Target, UPF0235 protein CMN55_05465 from Sneathiella: MTLPVRRGAAGAFLDIRLTPGAAQNRIEEIFMDGDGRVRLKVKVTAIPEKGKANEALVKLLAKSLKCGKGRIEVAAGKLDRNKTVLVLGDPAETEIDIKKWLETV

Starting nanobody binder, numbered sequentially: QVQLVESGGGLVRTGGSLRLSCAASGSNSNIVIAKWYRQAPGLQREWIATIYSQGRVDYASSVEGRFTGSRENEETVYLYLNNLEPEDTAVYYCEVLIFEENRFYWGQGTQVTVSS

The predicted pose of the binder on its target:
């Protein structure tokens, strides 16, 4: 199964399925969606109002990746459960770092 | 292919204000990050602001407090220039990362001229 990460011009893209309003903030498993795309399942307790879920996602990812929140942007799907996150940095190094990180979650 | 359209430049008196815009056109042209630069005659291009996907904006110290960046939507960003001084005279450029293309694009620039 391919990984939900790919190199971008400004870092690496990470494909996410976000579940807001969950009981806990958790980074869960990688799965293949019905559209054939591979995504990382993430749950946040924040409700899906006015970017609160997106802010919680960024905070959770930054904590897990041990990087500043300023490195993480919601690049696509701001109003959708299926999101693409951009982790800013050197494209090649960041892609490698994310792949290694995915082994730990 | 994506095309960027910069607009809003012009001639304004000291203390005046302008709104610059940078709009991506073409099918599915979503701006992830937009950077504003300016270049005065004989000087190097100067970074002045970065507008991020969630609307956060970083500013160069030279313009902080006077300029405001904002995001209109996925395809359009603005730079509000307030309390303009003659030293702000320059060609203003935007550079954007387009999600669908995974590439940076530059605009052609818009001239801002501040008279005393």

All structures and outcomes below are computed predictions, untested by experiment.

## Variant 1

Predicted binding worsened with N102E+R103E in CDR3. Binder N102 had rested against target G8 and F13 and hydrogen-bonded to the A9 backbone. Glutamate kept F13 and formed a salt bridge with target R6, but gave up G8 and A9. Position 103 lost a marginal contact with A9. The paired mutations could not be judged separately, and both were dropped.

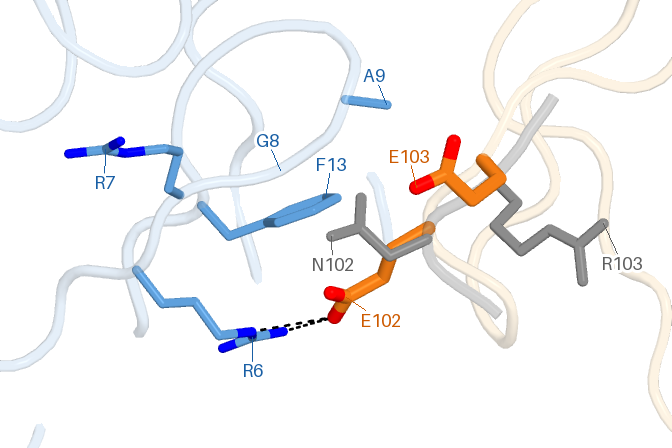
N102E+R103E near target R6, G8, A9 and F13, with old side chains in gray, new ones in orange and target residues in blue. These views use one predicted model apiece and draw its polar contacts as dashes; a bond that most other predictions lack is treated as absent in the text.

## Variant 2

Benchmarked against the starting design, N102D ranked higher for predicted binding. Aspartate, similar in shape to asparagine, retained the contacts with target G8, F13 and the A9 backbone and added packing against A9. Binder I33 also reached target L88. A short, negatively charged side chain may suit the backbone amides of this loop. N102D was carried forward.

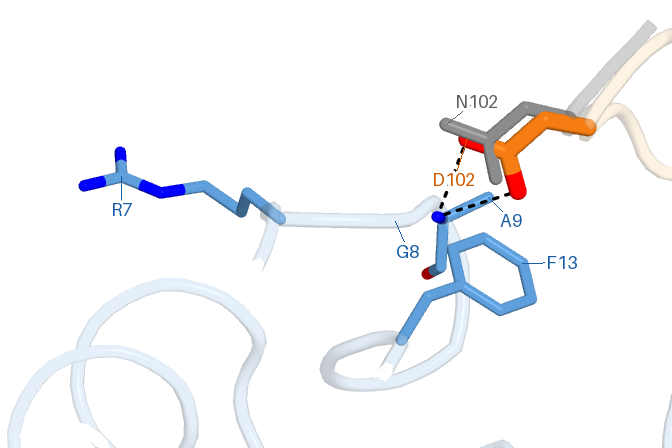
N102D beside target G8, A9 and F13.

## Variant 3

Modelled binding after D102W was far worse than that of the best design so far. The nanobody adopted a different pose, with tryptophan against target L18, P20, P48, L79, D80, R81 and K83. The bulky ring probably could not replace aspartate at the G8–A9 loop.

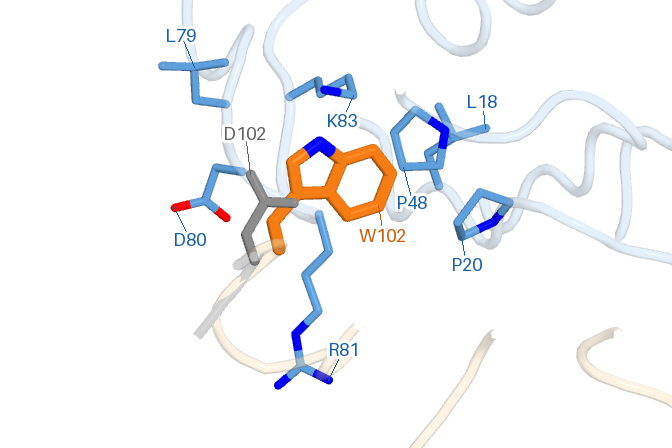
D102W near target L18, P20, P48 and R81, with the old binder laid onto the new pose.

## Variant 4

Comparing S53Y+F99I with the best design so far, predictions strongly favored the existing design. In CDR2, S53 had hydrogen-bonded to target E73, V74 and K78, while F99 in CDR3 had covered target F13, A75, A76 and T84. No reliable binding arrangement emerged for the variant. Crowding at 53, loss of the ring at 99, or both could have been responsible.

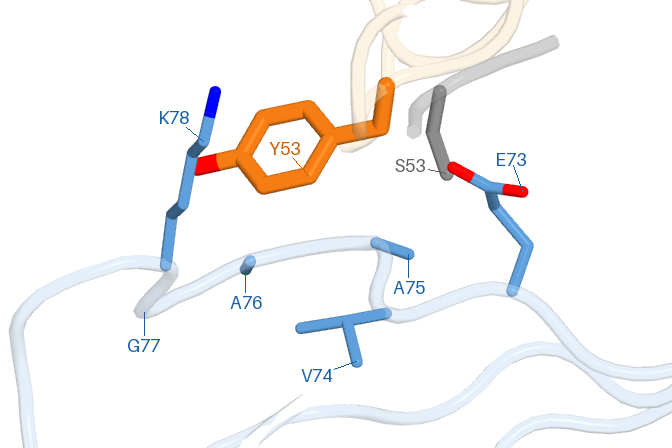
S53Y near target E73, V74 and K78.

## Variant 5

For predicted binding, Y52F in CDR2 was neutral. Phenylalanine lay against target E73 as tyrosine had, suggesting that the hydroxyl contributed little. Binder F104 lost contact with target A9. Y52 was retained.

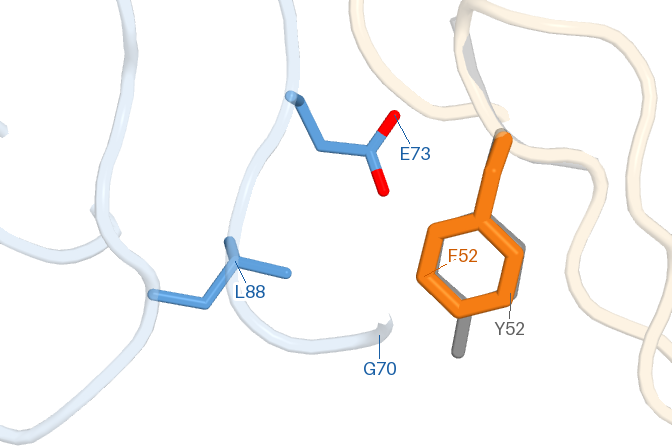
Y52F beside target G70, E73 and L88.

## Variant 6

S53A made essentially no difference to computed binding. Alanine preserved the binder's backbone hydrogen bonds to target E73 and K78. The serine side chain's bonds to E73 and the V74 backbone disappeared, but binder Q54 took them over, which may explain the tolerance. Serine stayed.

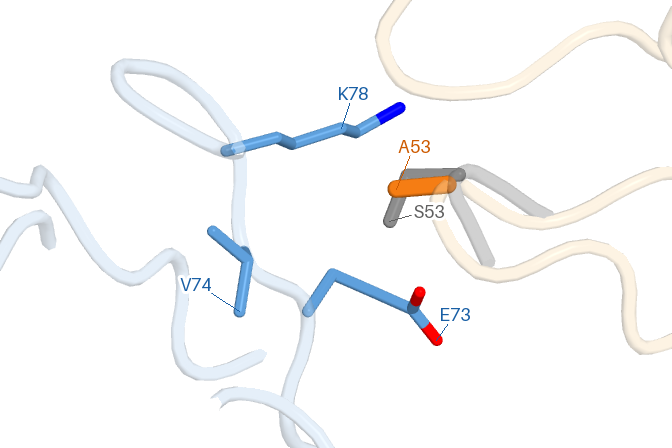
S53A beside target E73, V74 and K78.

## Variant 7

Predicted binding worsened with Q54M+D102E. In CDR2, methionine extended the packing of position 54 from target V74 to the helix residues N54 and E55. Glutamate at 102 again traded target G8 and A9 for a salt bridge with R6, suggesting that aspartate's charge was not enough on a longer side chain.

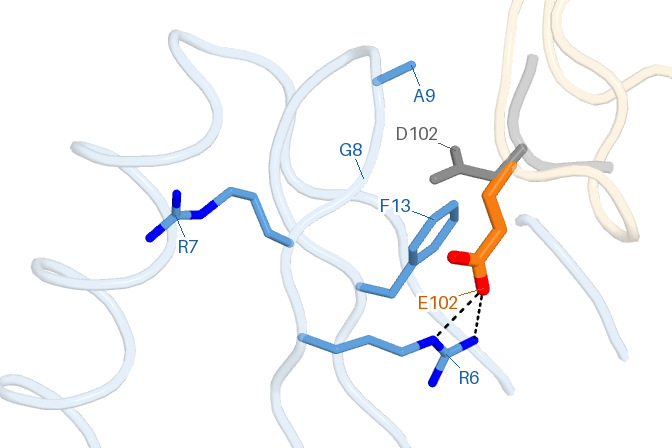
D102E near target R6, G8, A9 and F13.

## Variant 8

Against the best design so far, Q54M+D102N ranked about equally for predicted binding and was not adopted. Methionine touched target N54 and V74, while asparagine kept the A9 backbone hydrogen bond but lost the packing on A9. This variant differed from the previous one only at 102, pointing to glutamate as the liability there. Methionine may have offset the loss of aspartate.

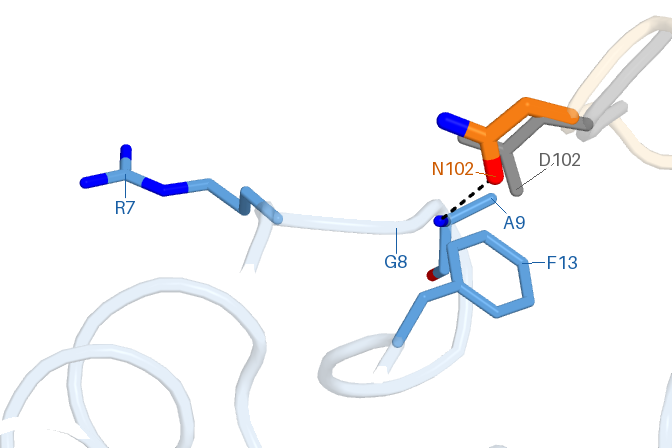
D102N beside target G8, A9 and F13.

## Variant 9

Modelled binding after Q54R+F104L was far worse than that of the best design so far. Arginine left target V74 for E55 and V58, forming a salt bridge with E55. In CDR3, leucine lost the hold that F104 had on target A9 and A10, and framework E74 of the binder stopped packing against target K78. The new ion pair evidently did not compensate, although neither mutation could be singled out.

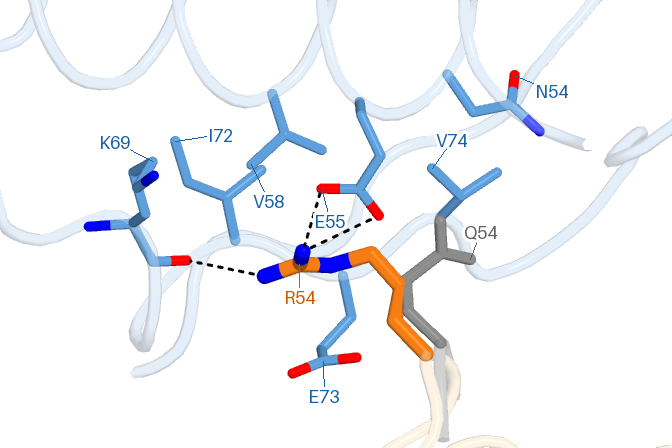
Q54R near target E55, V58 and V74.

## Variant 10

E100Q and the best design so far were tied in predicted binding. Neither side chain at this CDR3 position engaged the target consistently, so removing the charge probably mattered little. E100 was kept.

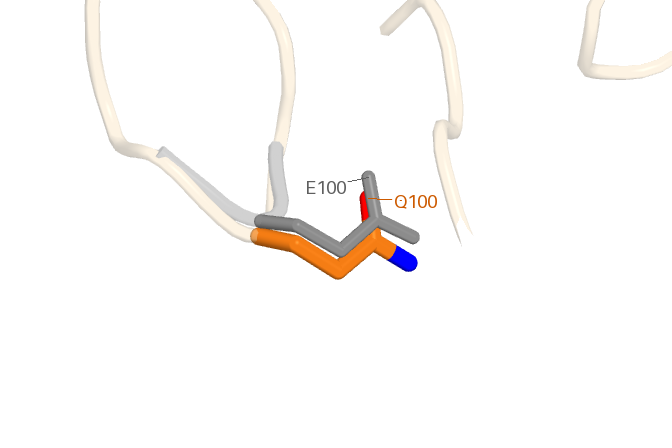
E100Q, with no target residue close enough to be drawn.

## Variant 11

For predicted binding, D58E+D102N was detrimental. Binder position 58, in CDR2, made no lasting target contact before or after, and asparagine reproduced the contacts of aspartate with target G8, A9 and F13. The contacts did not explain the decline, but it agreed with the earlier preference for D102.

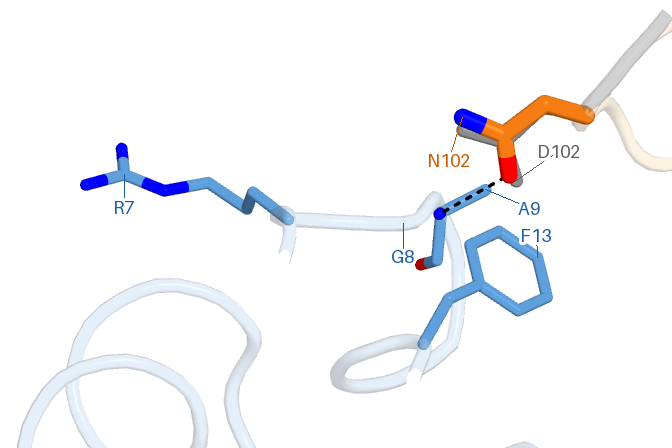
D102N beside target G8, A9 and F13.

## Variant 12

S29F+Q54L was predicted to bind better. Position 29, in CDR1, had no stable target contact with either side chain. Where glutamine had packed only on target V74, leucine also reached N54, E55 and K78, plausibly filling a nonpolar space between helix and strand. Binder I33 and S53 gained packing on target E73 and V74, respectively, while F104 lost A9. The contacts pointed to leucine, but this pair alone could not establish that. Both mutations were carried forward.

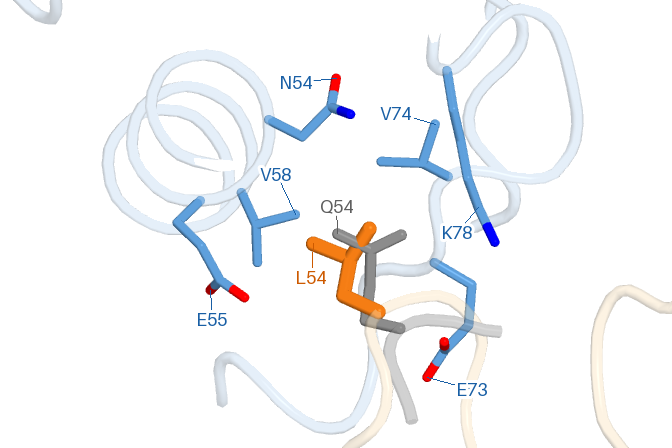
Q54L among target N54, E55, V74 and K78.

## Variant 13

Predicted binding improved with Y52H. Tyrosine had only packed against target E73, whereas histidine also hydrogen-bonded to it, and binder V32 gained contact with the same glutamate. The smaller ring probably placed a donor where the carboxylate could use it, which neither tyrosine nor phenylalanine had done. Y52H joined the best design so far.

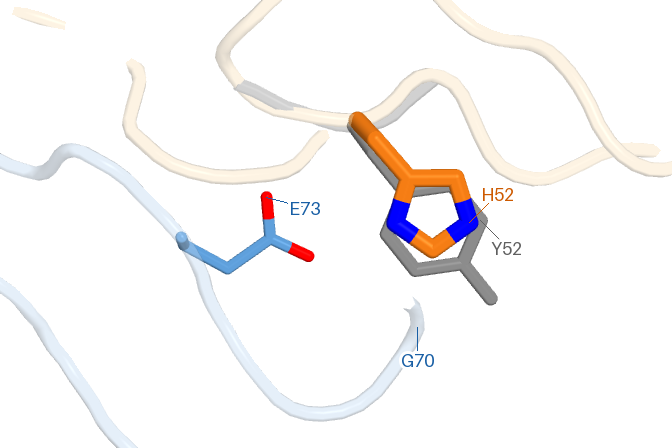
Y52H beside target G70 and E73.

## Variant 14

Benchmarked against the best design so far, V32N ranked far lower for predicted binding. This CDR1 valine had packed against target E73 and A75, and asparagine kept only A75. A polar amide with no new hydrogen bond to the target was probably a poor substitute for a branched hydrophobic group on this strand.

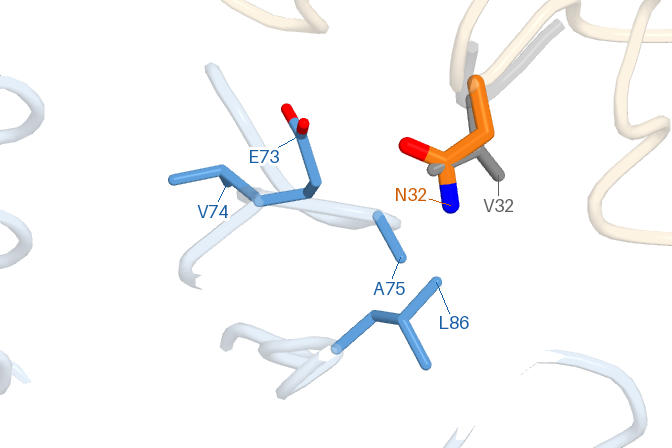
V32N near target E73, A75 and L86.

## Variant 15

Modelled binding after D102A was far worse than that of the best design so far. Alanine still touched target F13, and its backbone hydrogen-bonded to that of A9, but packing against G8 and A9 vanished. Shortness alone appeared insufficient, as the loop seemed to need a polar side chain as well.

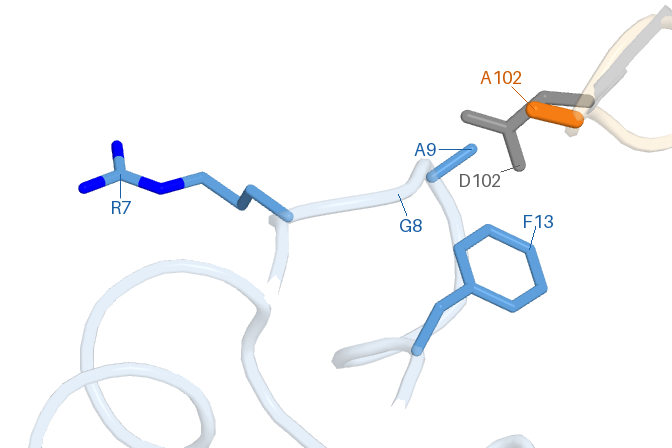
D102A beside target G8, A9 and F13.

## Variant 16

Between L54Q and the best design so far, the predicted advantage went to the existing design. Restoring glutamine removed contacts with target N54, E55 and K78, leaving only V74. Because binder F29 remained, this reversion isolated a benefit from leucine, probably through its broader packing.

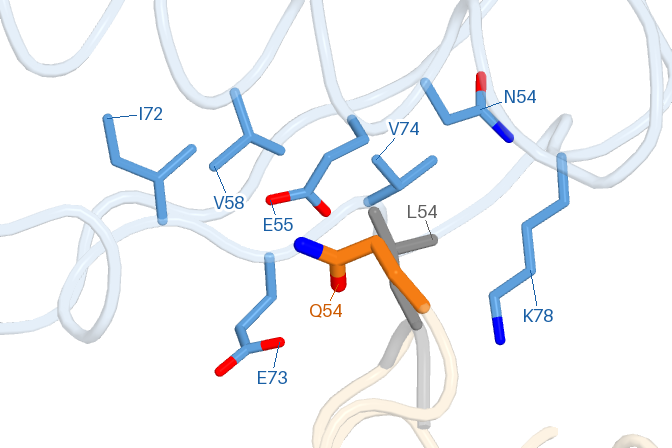
L54Q among target N54, E55, V74 and K78.

## Variant 17

For predicted binding, L97P in CDR3 was strongly detrimental. Leucine had only grazed target A10 and L86, and proline grazed A10 alone. Binder D102, however, lost contact with target F13. Proline restricts the backbone and lacks an amide hydrogen, so it may have distorted the loop carrying the contact residues.

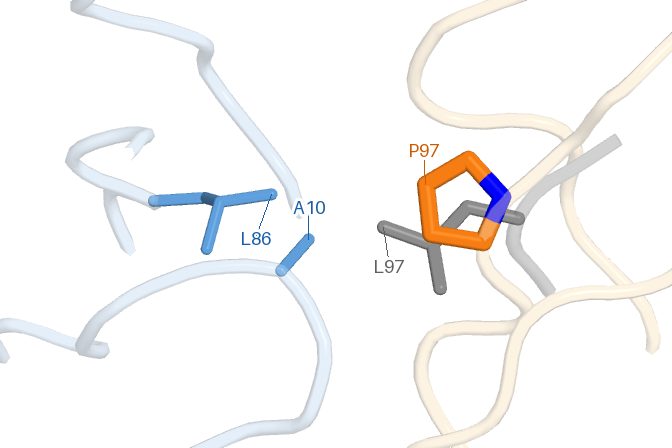
L97P near target A10 and L86.

## Variant 18

S53E was predicted to bind much worse. Glutamate gained a salt bridge with target K78, but lost the backbone hydrogen bond to K78 and serine's side-chain bonds to E73 and V74. Binder L54 also lost contact with K78. Since alanine had been tolerated, the added bulk and a negative charge beside target E73 were likelier causes than the missing hydroxyl.

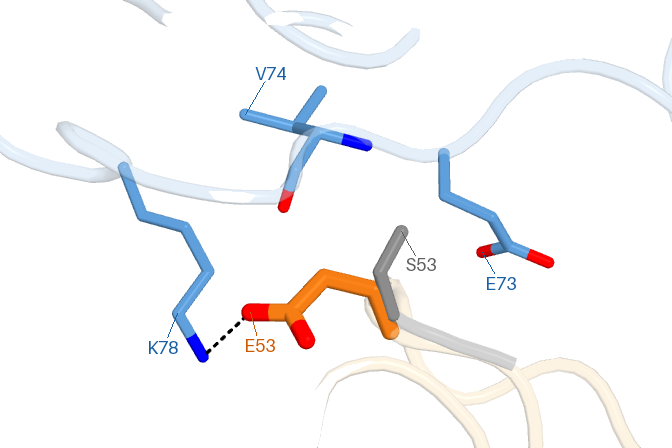
S53E beside target E73, V74 and K78.

## Variant 19

Predicted binding worsened sharply with L54F+F99Y. Phenylalanine at 54 touched target V58 in place of N54, E55, V74 and K78, and binder S53 lost its backbone hydrogen bond to K78. Tyrosine at 99 kept the existing packing and added a hydrogen bond to target R6. The contacts suggested a poor fit at 54, although neither mutation was tested alone.

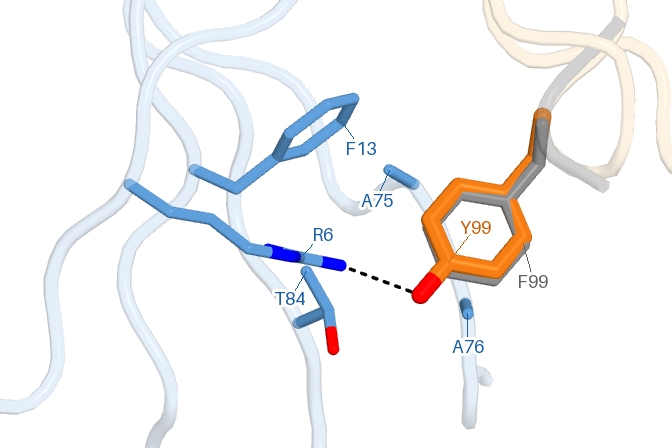
F99Y among target R6, F13, A75, A76 and T84.

## Final design and interface preferences

The best design overall was variant 13, carrying S29F+Y52H+Q54L+N102D. It had a confidently modelled interface and far better predicted binding than the starting nanobody.

Final sequence: QVQLVESGGGLVRTGGSLRLSCAASGSNFNIVIAKWYRQAPGLQREWIATIHSLGRVDYASSVEGRFTGSRENEETVYLYLNNLEPEDTAVYYCEVLIFEEDRFYWGQGTQVTVSS

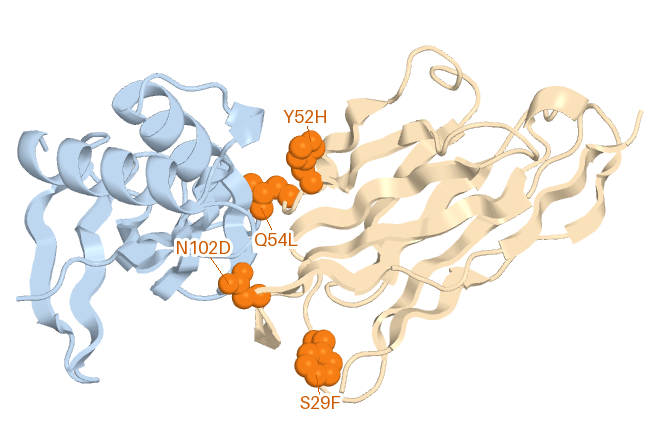
The whole final complex, with the target in pale blue, the binder in pale orange and side chains that differ from the start as orange spheres.

Along the target's E73–A76 strand, the predictions favored hydrophobic valine at binder position 32, histidine at 52 to hydrogen-bond with E73, and a small residue, serine or alanine, at 53. At 54 they favored leucine, bridging target V74 and K78 to the N54–E55 helix. Binder E74 paired with target K78 but was never varied.

At the target's G8–A10 loop and F13, the predictions favored short, polar aspartate at binder position 102, with asparagine second. Binder F99 covered target F13, A75, A76 and T84, and F104 rested on A10. Both phenylalanines were changed only in pairs of mutations, so the need for their rings remained uncertain.

The predictions disfavored asparagine at 32, large side chains at 53, proline at 97, and glutamate, alanine or tryptophan at 102. Every variant that gained a salt bridge to target R6, E55 or K78 also lost existing contacts and ranked lower. Overall, the predictions favored side chains sized to add packing or hydrogen bonds while leaving the established contacts in place.